Fitting a nanobody to a SirA family protein

A phenylalanine on one strand of the target, a SirA family protein from Paracoccaceae, stood out in the binding site, with three side chains of the starting nanobody gathered against it. All structures and binding effects described here were computed rather than measured, and they may be mistaken.

Target sequence: MNTGVGQGEVELDCEGLLCPLPVLRARKRLLAMAPGQVLALRASDAMAAVDLPHFCAGAGHEFLGAESVGAVTVYRIRRGADQQNAGE

Starting nanobody: ELQLVESGGGLVQAGGSLTVSCAASGFVSGILVDGWSRQAPGKERELVAAIIFGKFLVYADTVKGRFTISRDNAKNTLYLQMNSLKPEDTAMYYCAKYVPRGGGLIAYWGQGTQVTVSG

Numbering is sequential along each chain and follows no antibody scheme. The phenylalanine, target Phe63, lay beside a largely nonpolar helical surface that included Ala49, Val50, Pro53 and the more polar His54. Each step made one edit to the binder, working from the running best, which was at first the starting design.

Step 1 changed Phe56 to Ile in CDR2 and was predicted to destabilize the complex severely. The ring had lain along target Phe63, Leu64 and Gly65, and with isoleucine no reliable binding arrangement emerged. Glycine leaves a strand's backbone exposed, and a flat ring probably covers such a surface better than a branched chain.

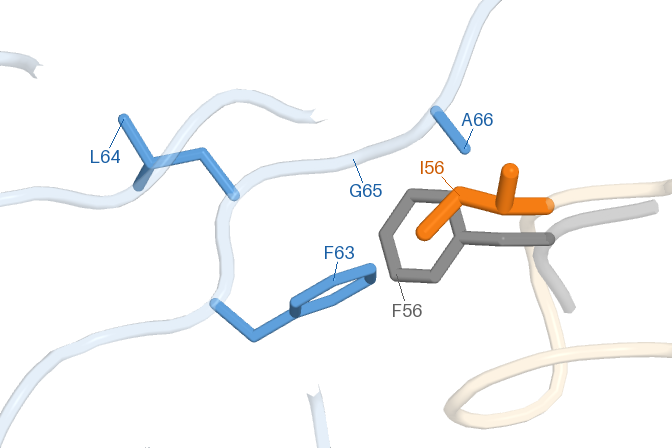
Binder Phe56 to Ile beside target Phe63, Leu64 and Gly65, with the old side chain gray, the new one orange and target residues blue. In every panel, a dashed line is a polar contact in that particular model; the text follows the consensus of the predictions, so the two can differ.

In step 2, Ile52 to Leu in CDR2 was predicted to be strongly destabilizing. Isoleucine had bridged helix and strand by touching target Ala49, Pro53 and Phe63, whereas the variant could not be placed with confidence. The two side chains are equal in size, which suggests that the position of the branch mattered.

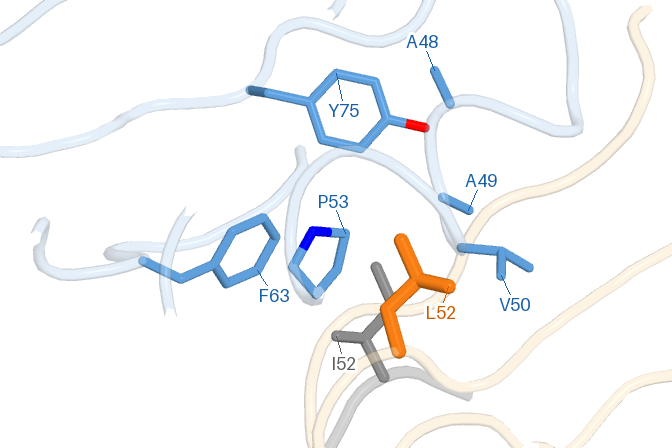
Ile52 to Leu, overlaid on the earlier pose, near target Ala49, Pro53 and Phe63.

Step 3, Val58 to Gln in CDR2, brought a large predicted destabilization. Valine had rested against target Ala49, and the variant found no dependable pose. A longer, polar side chain was probably a poor partner for alanine's methyl group.

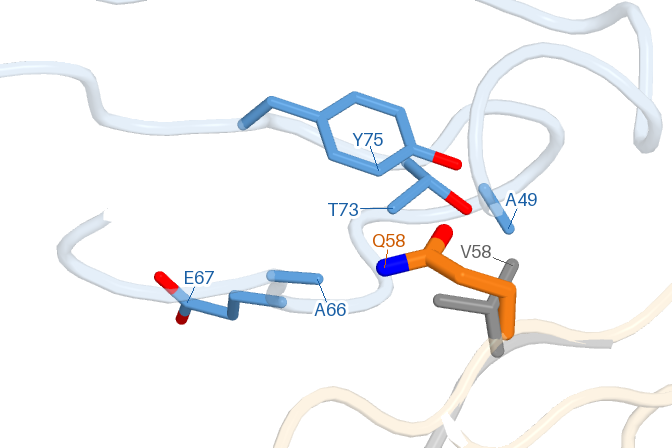
Val58 to Gln, overlaid on the earlier pose, near target Ala49, Ala66 and Tyr75.

Step 4 took Val33 to Asp in CDR1 and was predicted to destabilize the complex greatly. The binder's valine had met target Val50, and without it the binding mode became uncertain. Burying a charge against a hydrocarbon side chain is costly, which may explain the result.

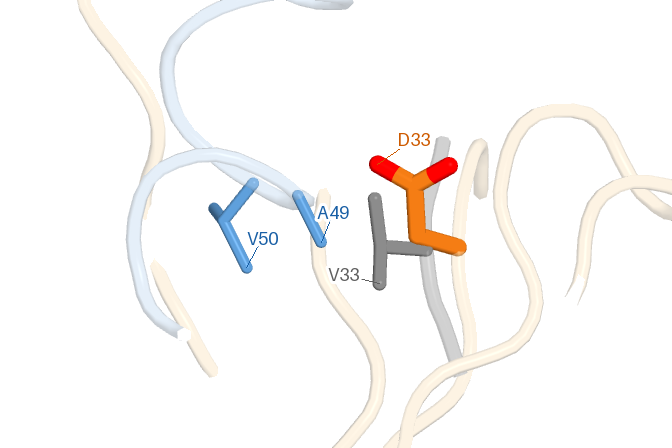
Val33 to Asp, overlaid on the earlier pose, near target Ala49 and Val50.

Tyr98 to Arg in CDR3, step 5, was predicted to destabilize the complex. Both residues leaned on target Val50, so the contact itself survived. Arginine's carbon stem may have been only a partial substitute for the ring.

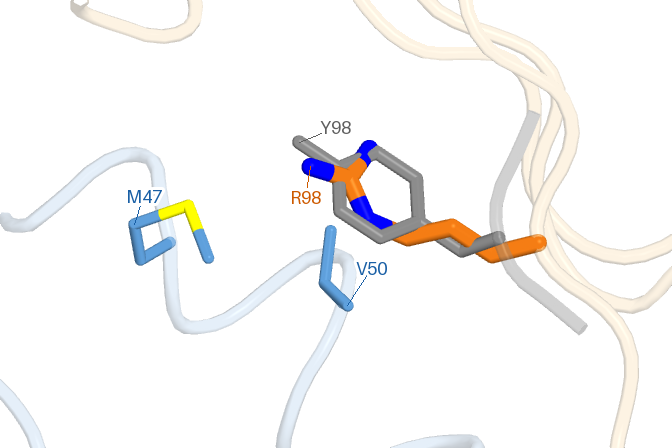
Tyr98 to Arg beside target Met47 and Val50.

Step 6 changed Gly104 to Asp in CDR3 and left predicted stability about the same. Glycine's backbone had formed a hydrogen bond with target His54, while aspartate only grazed that residue. The bond therefore seemed dispensable, but the edit offered no gain and was not kept.

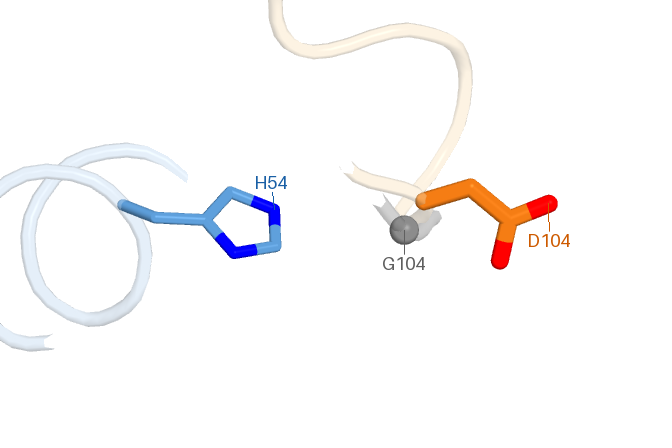
Gly104 to Asp beside target His54.

For step 7, Phe56 to Met, the prediction was a sharply destabilized complex. The contacts with target Phe63, Leu64 and Gly65 gave way to an uncertain placement. Methionine is hydrophobic, as is isoleucine, so that property alone apparently could not replace the ring.

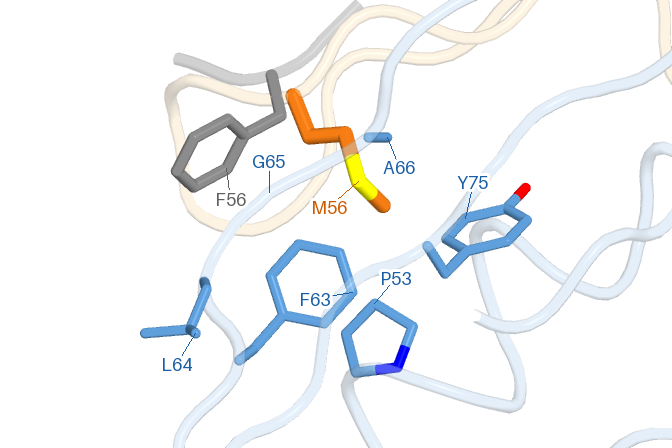
Phe56 to Met, overlaid on the earlier pose, near target Phe63, Leu64 and Gly65.

Step 8, Tyr59 to Phe in CDR2, was predicted to destabilize the complex. Neither residue touched the target consistently, so the contacts did not explain the cost of removing the hydroxyl.

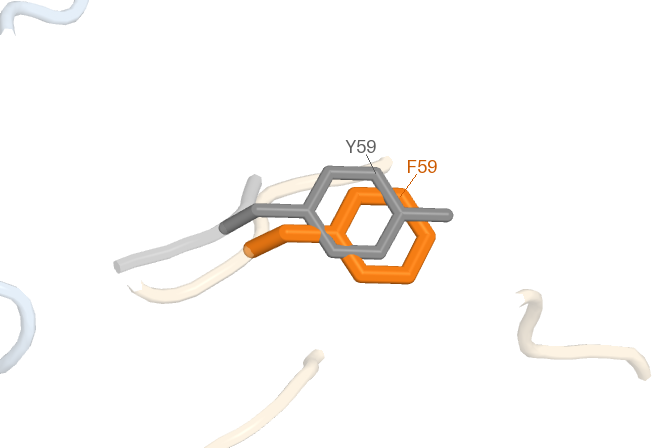
Tyr59 to Phe, with no target residue close enough to draw.

In step 9, Val33 to Lys was predicted to destabilize the complex heavily. The contact with target Val50 was replaced by no convincing arrangement. Both signs of charge had now fared badly, pointing to a need for a compact, nonpolar residue. The starting design remained the running best.

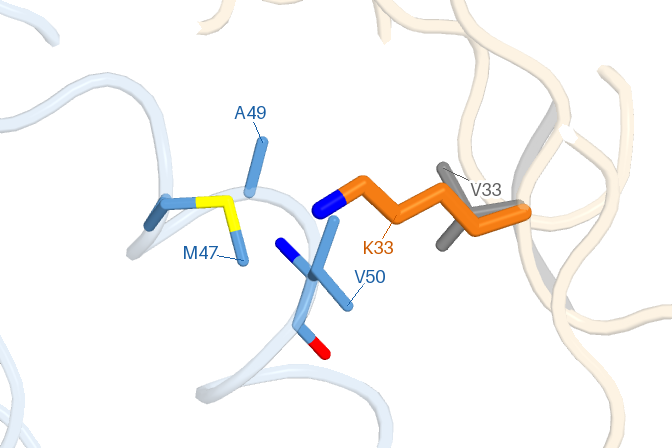
Val33 to Lys, overlaid on the earlier pose, near target Met47, Ala49 and Val50.

Step 10 changed Phe56 to Trp and was predicted to stabilize the complex greatly. Tryptophan kept the contacts with target Phe63, Leu64 and Gly65 and also reached Ala66. Its double ring presumably extended the flat surface that isoleucine and methionine lacked. This design became the running best.

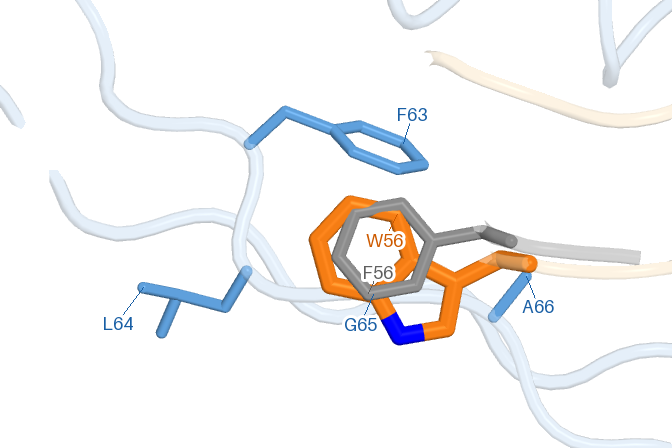
Phe56 to Trp beside target Phe63, Leu64, Gly65 and Ala66.

Step 11, Tyr98 to Gly, was predicted to be strongly destabilizing. No side chain remained to cover target Val50, and the binder had no well-defined pose. Beside the milder result for arginine, this suggested that bulk mattered here and that the ring supplied it best.

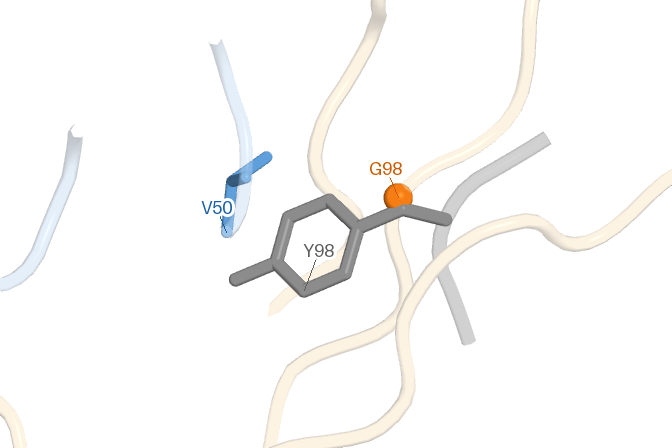
Tyr98 to Gly beside target Val50.

With Trp56 to Ala in step 12, the complex was predicted to be far less stable. A methyl group replaced the rings that had spanned target Phe63 through Ala66, and no trustworthy pose remained. This again fitted a need for a broad aromatic face.

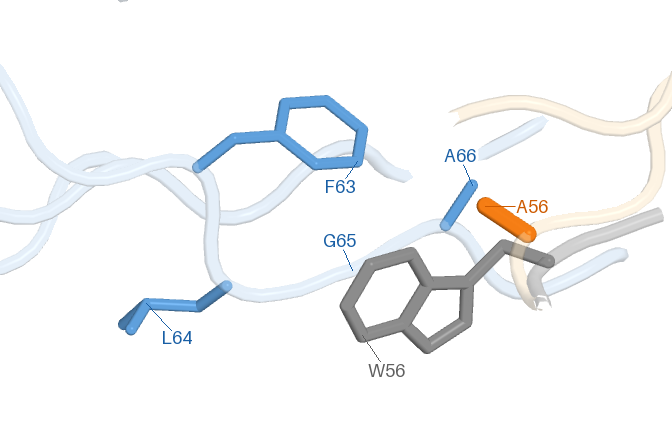
Trp56 to Ala, overlaid on the earlier pose, near target Phe63 through Ala66.

Step 13 took Val33 to Ile and was predicted to destabilize the complex severely. Isoleucine still met target Val50, but binder Trp56 lost touch with target Ala66, and binder Gly104 lost its hydrogen bond to target His54. One extra carbon in a snug spot may have shifted the binder enough to loosen contacts in other loops.

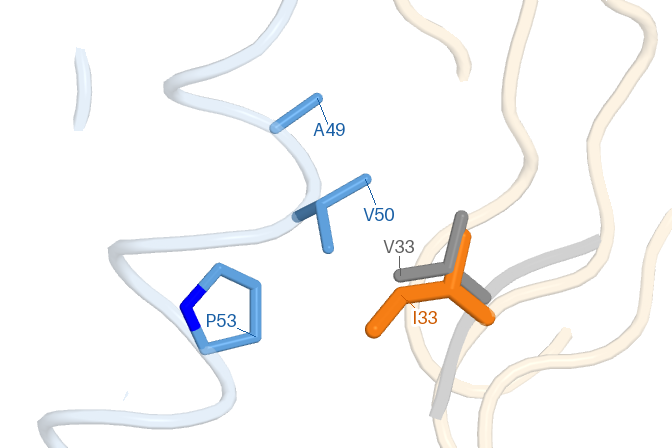
Val33 to Ile beside target Ala49, Val50 and Pro53.

In step 14, Pro100 to His in CDR3 was predicted to stabilize the complex. Proline had scarcely reached target His54, whereas histidine formed a hydrogen bond with it and pressed against both it and target Ala57. Binder Leu105 also gained contact with target Val50. Two hydrogen bonds were lost, from binder Lys64 to the backbone of target Ala71 and from the backbone of binder Gly104 to target His54. An imidazole ring can pack and hydrogen-bond at once, and the gains apparently outweighed the losses. His100 joined Trp56 in the running best.

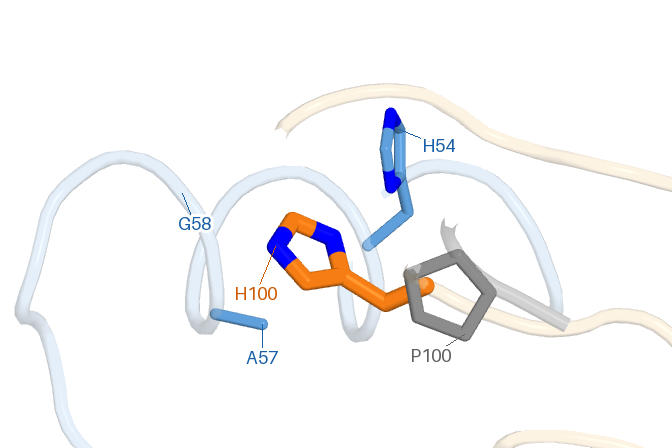
Pro100 to His beside target His54, Ala57 and Gly58.

Step 15 changed binder Ala50 to Asp in CDR2, and a large destabilization was predicted. Alanine had just brushed target Ala49, and the variant could not be positioned reliably. The carboxylate probably faced a nonpolar patch with nothing to offset its charge.

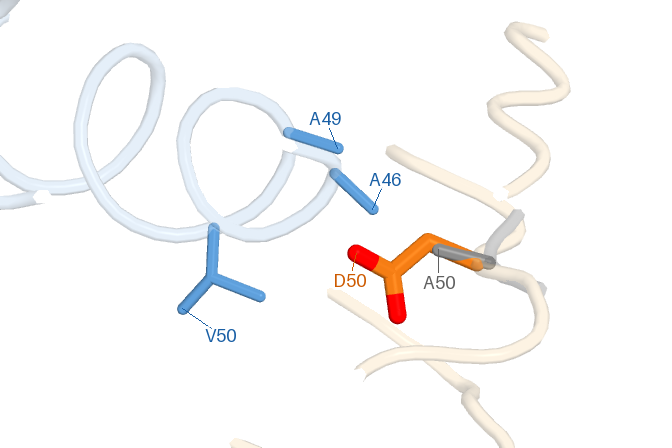
Ala50 to Asp, overlaid on the earlier pose, near target Ala46, Ala49 and Val50.

Binder Ala50 to Ile, step 16, was predicted to destabilize the complex. Isoleucine turned the glancing touch into full contact with target Ala46 and Ala49, so added contact did not guarantee a better design. The larger side chain may have crowded a space suited to a small one.

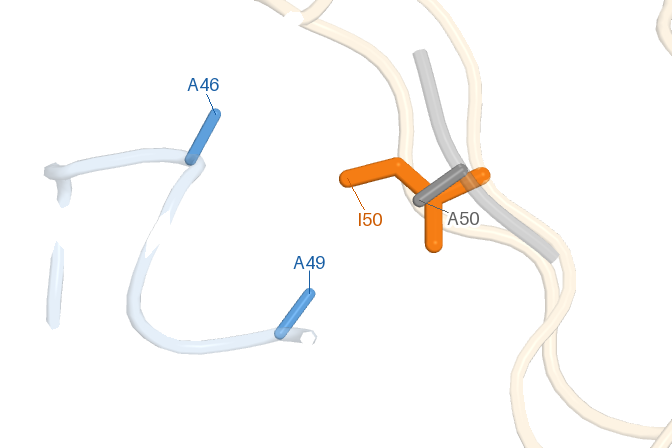
Ala50 to Ile beside target Ala46 and Ala49.

Step 17 took Ile52 to Met and was predicted to destabilize the complex greatly. The binder adopted a different pose, with methionine against target Cys19 and Pro20 instead of Ala49, Pro53 and Phe63. As with leucine, the original fit seemed to depend on isoleucine's shape.

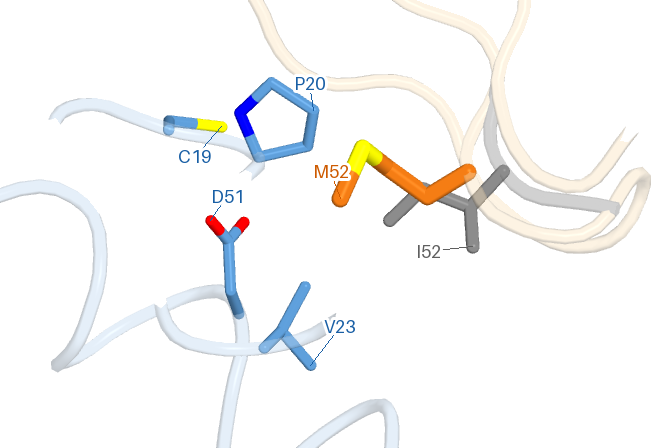
Ile52 to Met, with the old binder overlaid on the new pose, near target Cys19 and Pro20.

The best design overall came from step 14 and carried Phe56 to Trp and Pro100 to His. Its interface was modelled with confidence, and its complex was predicted to be far more stable than the starting one.

Final nanobody: ELQLVESGGGLVQAGGSLTVSCAASGFVSGILVDGWSRQAPGKERELVAAIIFGKWLVYADTVKGRFTISRDNAKNTLYLQMNSLKPEDTAMYYCAKYVHRGGGLIAYWGQGTQVTVSG

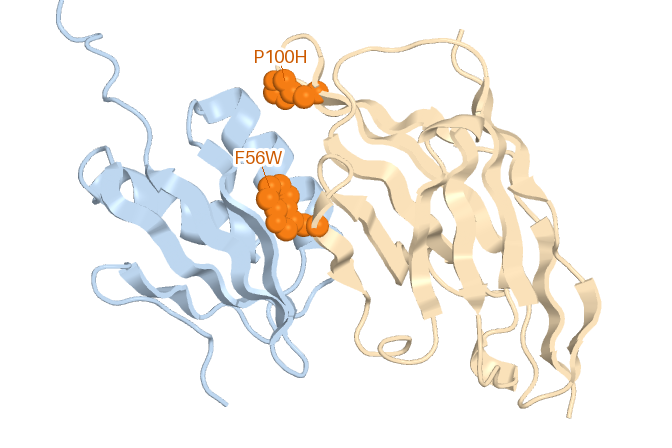
The whole final complex, with the target pale blue, the binder pale orange and the changed side chains, Trp56 and His100, as orange spheres.

For this target, the predictions favored a closely fitted, mostly nonpolar binder surface. The target strand from Phe63 to Ala66 called for a broad aromatic at binder position 56, with tryptophan the best tried. Binder Ile52 suited the junction of helix and strand, Val33 and Tyr98 covered target Val50, and Val58 and a small Ala50 faced target Ala49. At target His54, the favored partner was a histidine at binder position 100, able both to pack and to hydrogen-bond. The predictions argued against charge at binder positions 33 and 50, a long polar chain at 58, and loss of the rings at 56 and 98. They also disfavored extra bulk at 33 or 50, and even conservative replacements of Ile52 or Tyr59.